The surface this binder covers is mostly helical, a run of hydrophobic patches bordered by charged side chains and a short loop. It belongs to a MarR family winged helix-turn-helix transcriptional regulator from Faecousia. Every structure and binding outcome we discuss is predicted, and none is measured.

Here is the target: MQQMEQPIGGVVKCLSNQIRRHLDAAASEAGLVELTGTQGMILHYLLRNEGRCLTQRDVEQRFQLRGATLSRLFQRMEAAGLLERRAVSHDQRCKQLLPTDKARAMHVQFVSCLDETDHLLRQGISPEDEAVFRAVCLKMLDNLLQRDHENDPAAR

And here is our starting minibinder, 68 residues long: SRRLRRRLLRGARESFREVLREEYGPGIDFESANDAELLEYAEELARSKDPDVRASARVVAYYIAFFN

Backbone model:
Amino acid sequence: MQQMEQPIGGVVKCLSNQIRRHLDAAASEAGLVELTGTQGMILHYLLRNEGRCLTQRDVEQRFQLRGATLSRLFQRMEAAGLLERRAVSHDQRCKQLLPTDKARAMHVQFVSCLDETDHLLRQGISPEDEAVFRAVCLKMLDNLLQRDHENDPAAR
Amino acid sequence: SRRLRRRLLRGARESFREVLREEYGPGIDFESANDAELLEYAEELARSKDPDVRASARVVAYYIAFFN
């Protein structure tokens, strides 16, 4: 096995980049290429809250996005068959946002890609080695946060 | 854009904090939790018996990891 003689930060960045490339390839193979990260997060929010009558204003408030930005996004999602908008009974300007069955299926596949990638990363790694890895990562984070705390005038 | 990415991530964090409040109750201040702490909770909830809770944990971990 080739030893990584790079700085620790480079090792972490390399692993992160490879995980991202794997997820992108897995999502593409599953037919998810048209689902942007933005659309994916909003879709997740809508699917989690299907029992509620969510409108554009709810999404604006949750994500602090401007109405014009969301209007264009919703138009694209409707055109892709991911979203329907349905008038609430007394106010035609107030439209309920409804994910479609296509959107639900794509979201399930996306979560499956995330879960399968996590399982793949853990292959051949003992629970003991995983615990050591997590402890080392936390220590590195603590080292960075302690340095920022000492350099922050407000913290002194 | 960077501003859009940051706003999406804020919403993702808040959505996950709602899950945490439902699962652990109101006695814990999840509003002040940083991303490392949120990821630790996500790891725990990835083993939940509730598939919607597991999905939420996977999704927030993805966005924290790749949208910062």

The binder's first helix lies along target Arg48 and the stretch from Arg62 to Leu65. Its second reaches target Arg122 and Arg134, and its third crosses the patch around target Leu23, Met41 and Leu114. Each candidate alters the baseline, meaning the best binder so far.

We begin with p.Val60Leu. All told, this variant is predicted to bind much more strongly, and it becomes the baseline. Valine, in the third helix, has no steady partner, while the longer leucine reaches target His44. Elsewhere, binder Glu40 meets target Leu138 and binder Tyr62 gains a hydrogen bond to the backbone of target Thr36, though binder Ala12 and Tyr63 lose some contacts. The gain may reflect this wider resettling as well as leucine's reach.

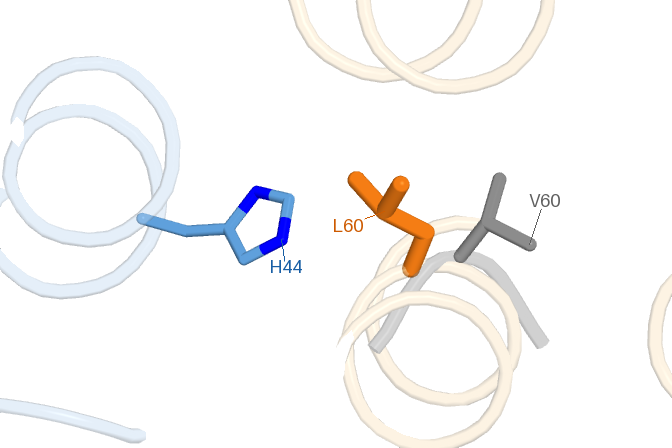
Here is p.Val60Leu beside target His44, with the old side chain gray, the new one orange and target residues blue. Throughout, dashed lines are the polar contacts of just the one model drawn; only those that persist from model to model count as bonds in the text.

Next we try p.Glu22Leu/p.Ala55Gly/p.Val59Leu, and modelled binding drops sharply, leaving no reliable docked structure. In the baseline, Glu22 forms a salt bridge with target Arg48, Ala55 touches target Val111, and Val59 rests against target His44 and His107. Lost charge, a more flexible helix or crowding could each be responsible.

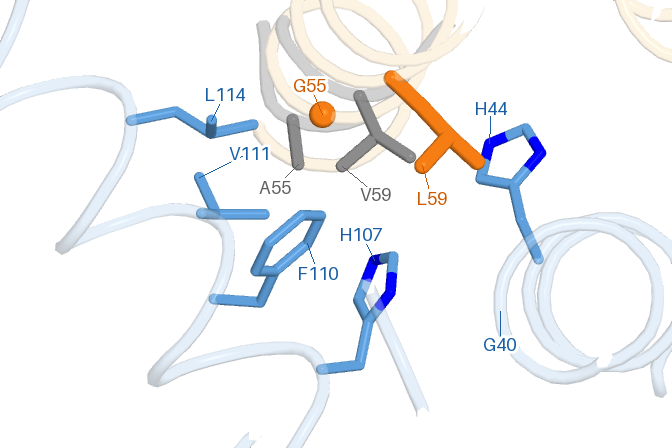
The p.Val59Leu and p.Ala55Gly changes are laid onto the earlier pose, near target His44, His107 and Val111.

The short version for p.Ser15Asp: likely no change in binding, so the baseline stays. Serine, in the first helix, hydrogen-bonds to target Arg62. Aspartate forms salt bridges with target Arg48 and Arg62 and touches Tyr45. The charge suits these neighbours, but the cost of shedding water may cancel the benefit.

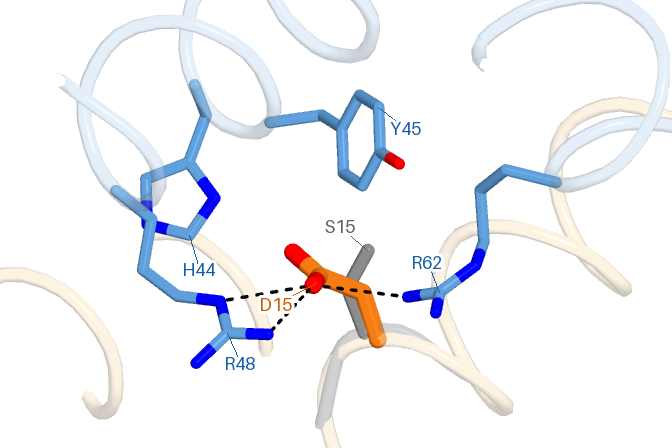
This is p.Ser15Asp among target Tyr45, Arg48 and Arg62.

Benchmarked against the baseline, p.Arg7Phe/p.Ala12Phe/p.Phe67Thr ranks far lower for predicted binding, and the complex cannot be placed with confidence. Binder Arg7 lies against target Gln64 and Leu65, Ala12 grazes target Met41 and Phe63, and Phe67 covers target Gly37 and Met41. Two bulky rings arrive while another leaves, and we cannot separate their effects.

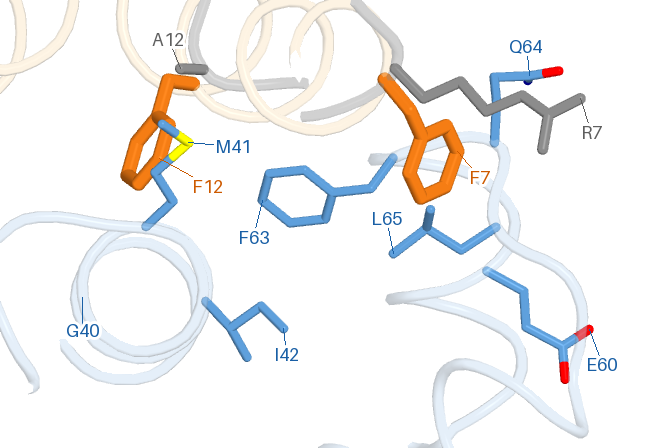
The p.Arg7Phe and p.Ala12Phe changes are overlaid on the earlier pose, by target Met41, Phe63, Gln64 and Leu65.

Introducing p.Arg58Tyr greatly lowers the computed affinity, and no convincing pose emerges. This third-helix arginine packs against target Leu114 and pairs with target Asp115 and Asp118. Tyrosine offers bulk without positive charge, so the lost salt bridges are the likely explanation.

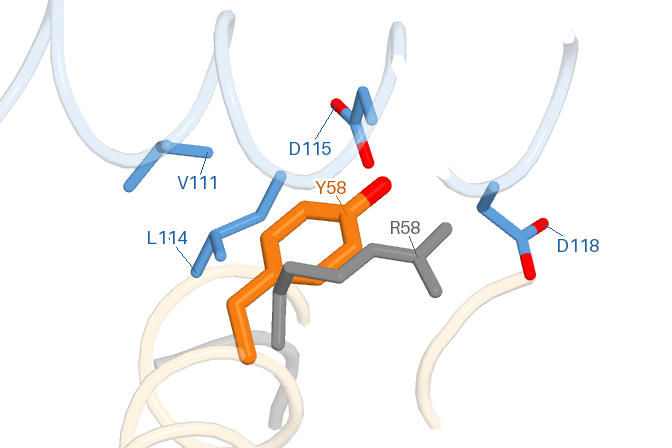
Here p.Arg58Tyr is superimposed on the earlier pose, facing target Leu114, Asp115 and Asp118.

Introduced into the binder, p.Tyr63Leu gives a predicted affinity that is severely compromised, with the docking left uncertain. The tyrosine, also in the third helix, lies over target Gly40 and Met41 and hydrogen-bonds to their backbone and that of Leu35. Leucine has neither the flat ring nor the hydroxyl, and either could matter.

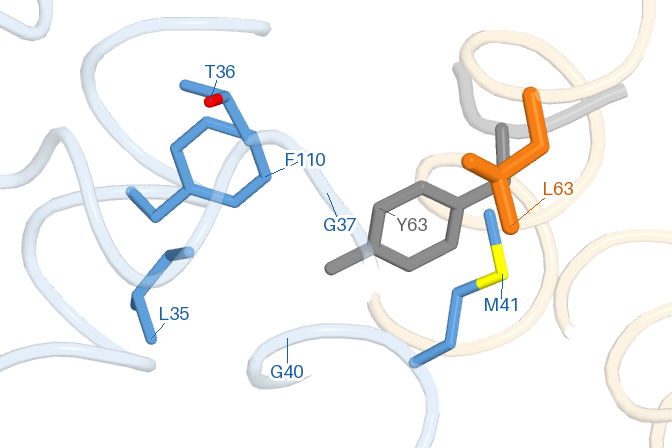
We see p.Tyr63Leu set into the earlier pose, beside target Leu35, Gly40 and Met41.

All told, p.Glu14Leu/p.Arg58Pro/p.Val59Met is expected to bind far more weakly, and it finds no dependable position. Binder Glu14 normally leans on target Arg62, and Val59 on the two target histidines. Proline at 58 removes the salt bridges again and tends to break helices, making it a strong suspect, though it is not tested alone.

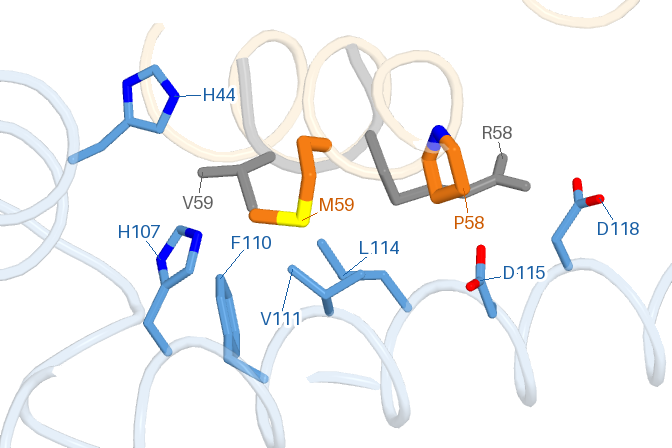
The p.Arg58Pro and p.Val59Met changes appear on the earlier pose, near target His44, His107, Asp115 and Asp118.

With p.Ser15Asp/p.Ala36Asp/p.Val59Ile, modelled binding falls steeply and the pose is unresolved. Asp15 is tolerated alone, which directs suspicion to the others. Binder Ala36 just brushes target Leu141, a hydrophobic neighbour for a new charge, and isoleucine adds bulk where Val59 meets target His44 and His107.

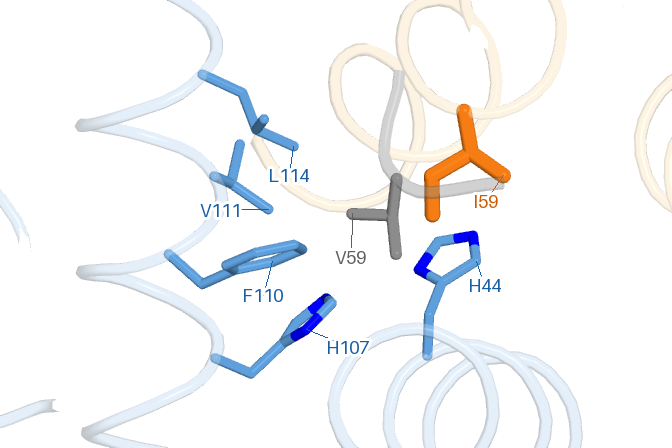
This is p.Val59Ile, with target His44, His107 and Phe110 around it.

The short version for p.Arg7Val: likely much worse binding, with no trustworthy complex. Arginine's long side chain lies along target Gln64 and Leu65, despite the like charge of target Arg66 nearby. Valine removes that repulsion, but it is short and less comfortable in a helix, which may cost more.

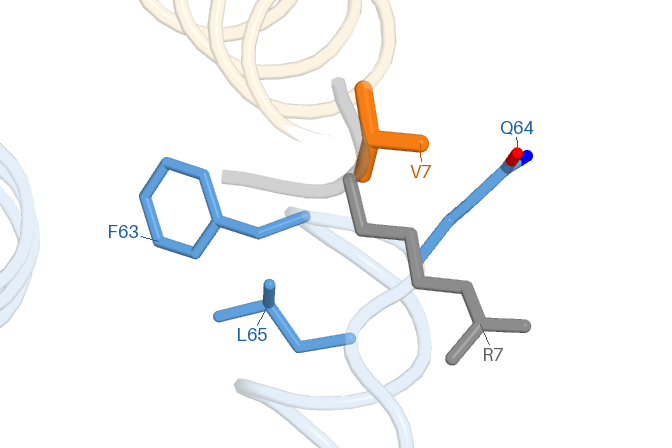
Here p.Arg7Val sits beside target Phe63, Gln64 and Leu65.

Benchmarked against the baseline, p.Ser15Asp/p.Phe67Arg/p.Asn68Gln comes out far lower in predicted binding and yields no credible pose. Binder Ser15 bonds to target Arg62, and the terminal Asn68 only skims target Arg20. Replacing Phe67 puts a charge where a ring covers target Gly37 and Met41, a plausible but unisolated cause.

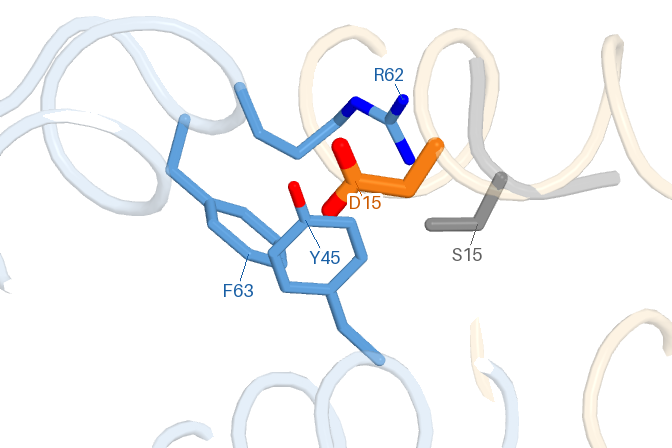
The p.Ser15Asp change is drawn on the earlier pose, with target Tyr45, Arg62 and Phe63.

Introducing p.Leu9Phe lowers the expected affinity dramatically, and the binder no longer docks convincingly. This first-helix leucine hardly reaches target Met41, so its contacts explain little. The larger ring might disturb the binder's own packing.

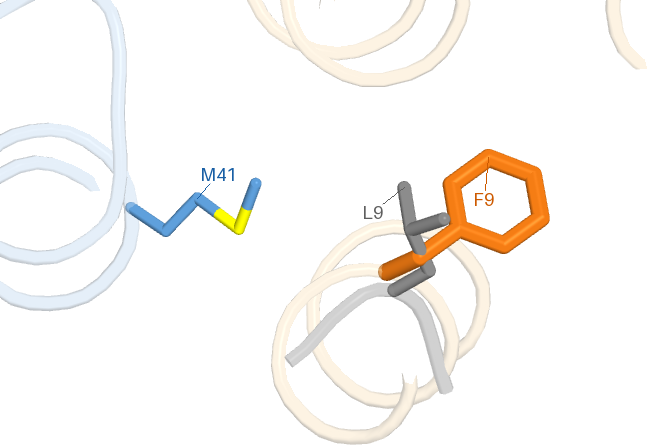
Here p.Leu9Phe is overlaid on the earlier pose, next to target Met41.

With p.Ser56Ala, the computed affinity is badly compromised and the placement is uncertain. Serine, in the third helix, hydrogen-bonds to target His44. Alanine lacks only the hydroxyl, which suggests that this small polar group matters in this baseline.

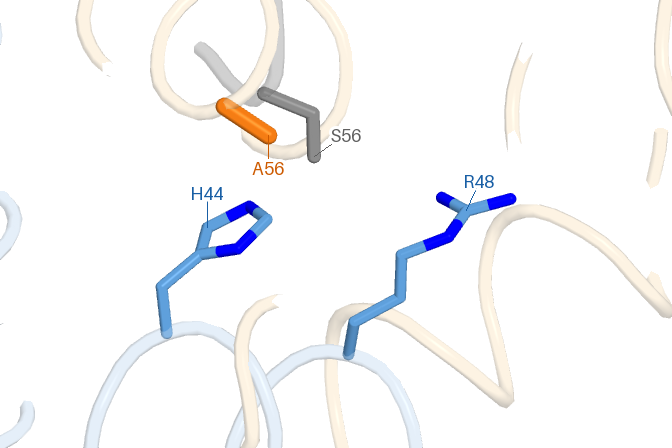
We see p.Ser56Ala on the earlier pose, near target His44 and Arg48.

All told, p.Ser15Asp/p.Asp52Glu/p.Asn68Gln is predicted to bind more strongly, and all three substitutions carry forward. Asp15 trades a hydrogen bond for a salt bridge with target Arg62, and binder Leu8 picks up target Ile42. Neither Glu52 nor Gln68 holds a steady target contact. Since Asp15 alone changes little, the credit belongs to the combination. Looking back, this also strengthens the case against arginine at 67.

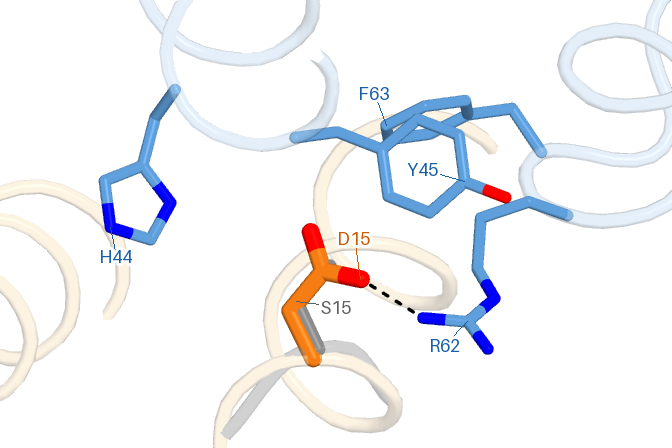
This is p.Ser15Asp alongside target His44, Tyr45, Arg62 and Phe63.

Now we try p.Ile28Lys, and modelled binding rises, giving us a new baseline. Neither residue at this binder loop position steadily touches the target, and binder Leu8 loses target Ile42. The contacts do not explain the gain, though lysine may suit the binder's loop better.

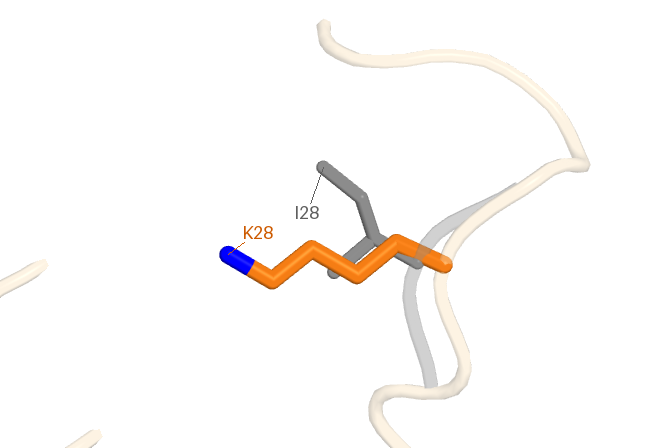
Here is p.Ile28Lys, with no target residue close enough to draw.

The short version for p.Leu60Thr: likely far worse binding, without a reliable pose. Leucine's packing against target His44 is at stake, but the similarly short valine docks in the starting design. Threonine's polar hydroxyl may therefore be the greater problem.

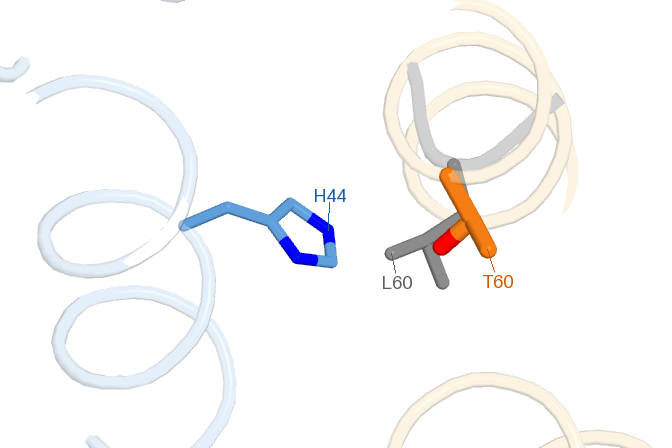
The p.Leu60Thr change is placed on the earlier pose, beside target His44.

Benchmarked against the baseline, p.Glu40Leu ranks lower for predicted binding, and we keep glutamate. Both side chains reach from the second helix to target Leu138, while in the variant binder Arg58 loses its packing against target Asp115. That distant loosening may contribute, and a more hydrophobic partner for Leu138 brings no evident reward.

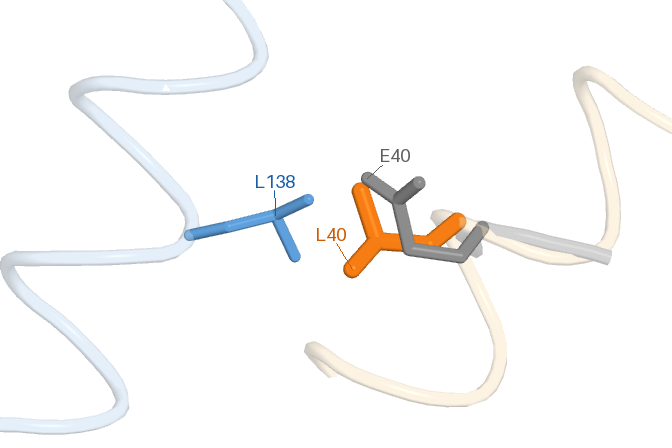
This is p.Glu40Leu facing target Leu138.

Introducing p.Leu60Val keeps the predicted affinity about the same, so leucine stays. Position 60 lets go of target His44, and so does the hydrogen bond from binder Ser56. Meanwhile, binder Asp15 gains a salt bridge with target Arg48 and binder Leu8 regains target Ile42. These may compensate, so leucine's early advantage seems to depend on the surrounding sequence.

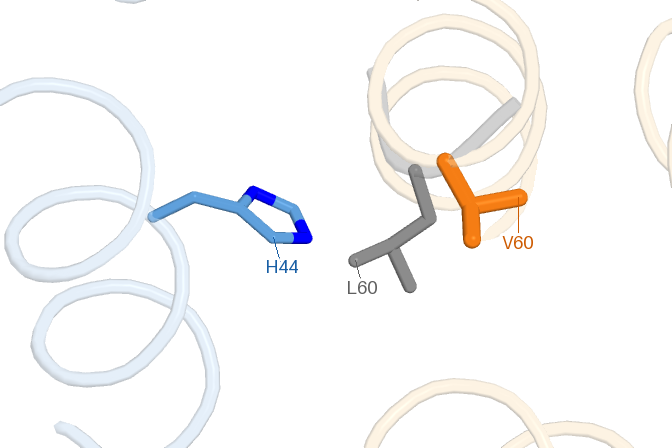
Here p.Leu60Val is shown with target His44.

Introduced into the binder, p.Phe66Arg gives a sharply compromised modelled affinity and no believable complex. Phenylalanine, ending the third helix, nestles against target Ile19, Arg20 and Leu23, and its backbone hydrogen-bonds to Arg20. Arginine probably fits poorly, bringing charge into a hydrophobic patch beside another positive residue.

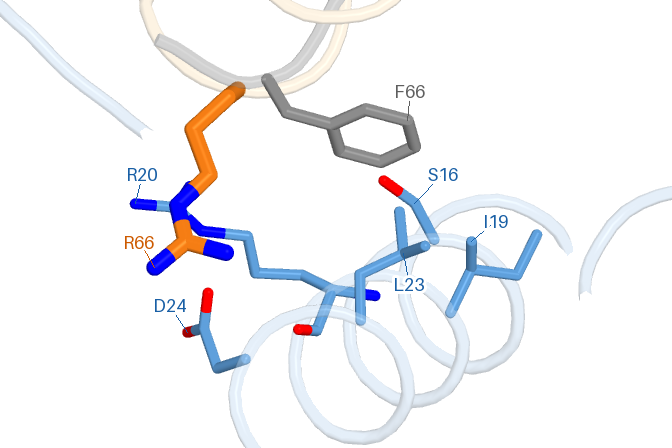
We see p.Phe66Arg laid onto the earlier pose, among target Ile19, Arg20 and Leu23.

Our best design therefore carries p.Ser15Asp/p.Ile28Lys/p.Asp52Glu/p.Val60Leu/p.Asn68Gln. It has a confidently modelled interface and is predicted to bind far better than the start.

Its sequence is: SRRLRRRLLRGAREDFREVLREEYGPGKDFESANDAELLEYAEELARSKDPEVRASARVLAYYIAFFQ

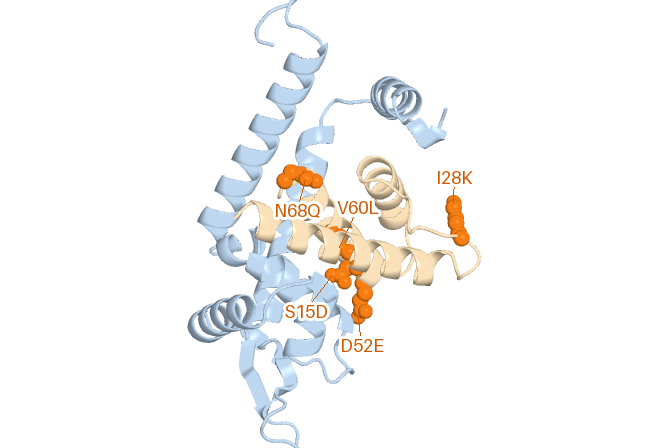
The final complex shows the target in pale blue, the binder in pale orange and side chains that differ from the start as orange spheres.

So what does this target want? The predictions favor a third helix with arginine at 58 facing target Asp115 and Asp118, tyrosine at 63 over target Gly40 and Met41, and phenylalanine at 66 against target Ile19 and Leu23. Near target His44, they favor serine at 56 and a nonpolar residue at 60, with leucine and valine comparable in the final setting. Binder Val59 and Phe67 look worth keeping, though they change only alongside other substitutions, and Tyr62 makes broad but untested contacts.

In the first helix, the models prefer the long Arg7 along target Gln64 and Leu65, and they place acidic side chains at 15, 18 and 22 opposite target Arg62 and Arg48. They also favor glutamate over leucine at 40 and, away from the interface, lysine over isoleucine at 28. They argue against stripping the charge from 58, putting charge at 66 or a hydroxyl at 60, and enlarging Leu9 to an aromatic ring.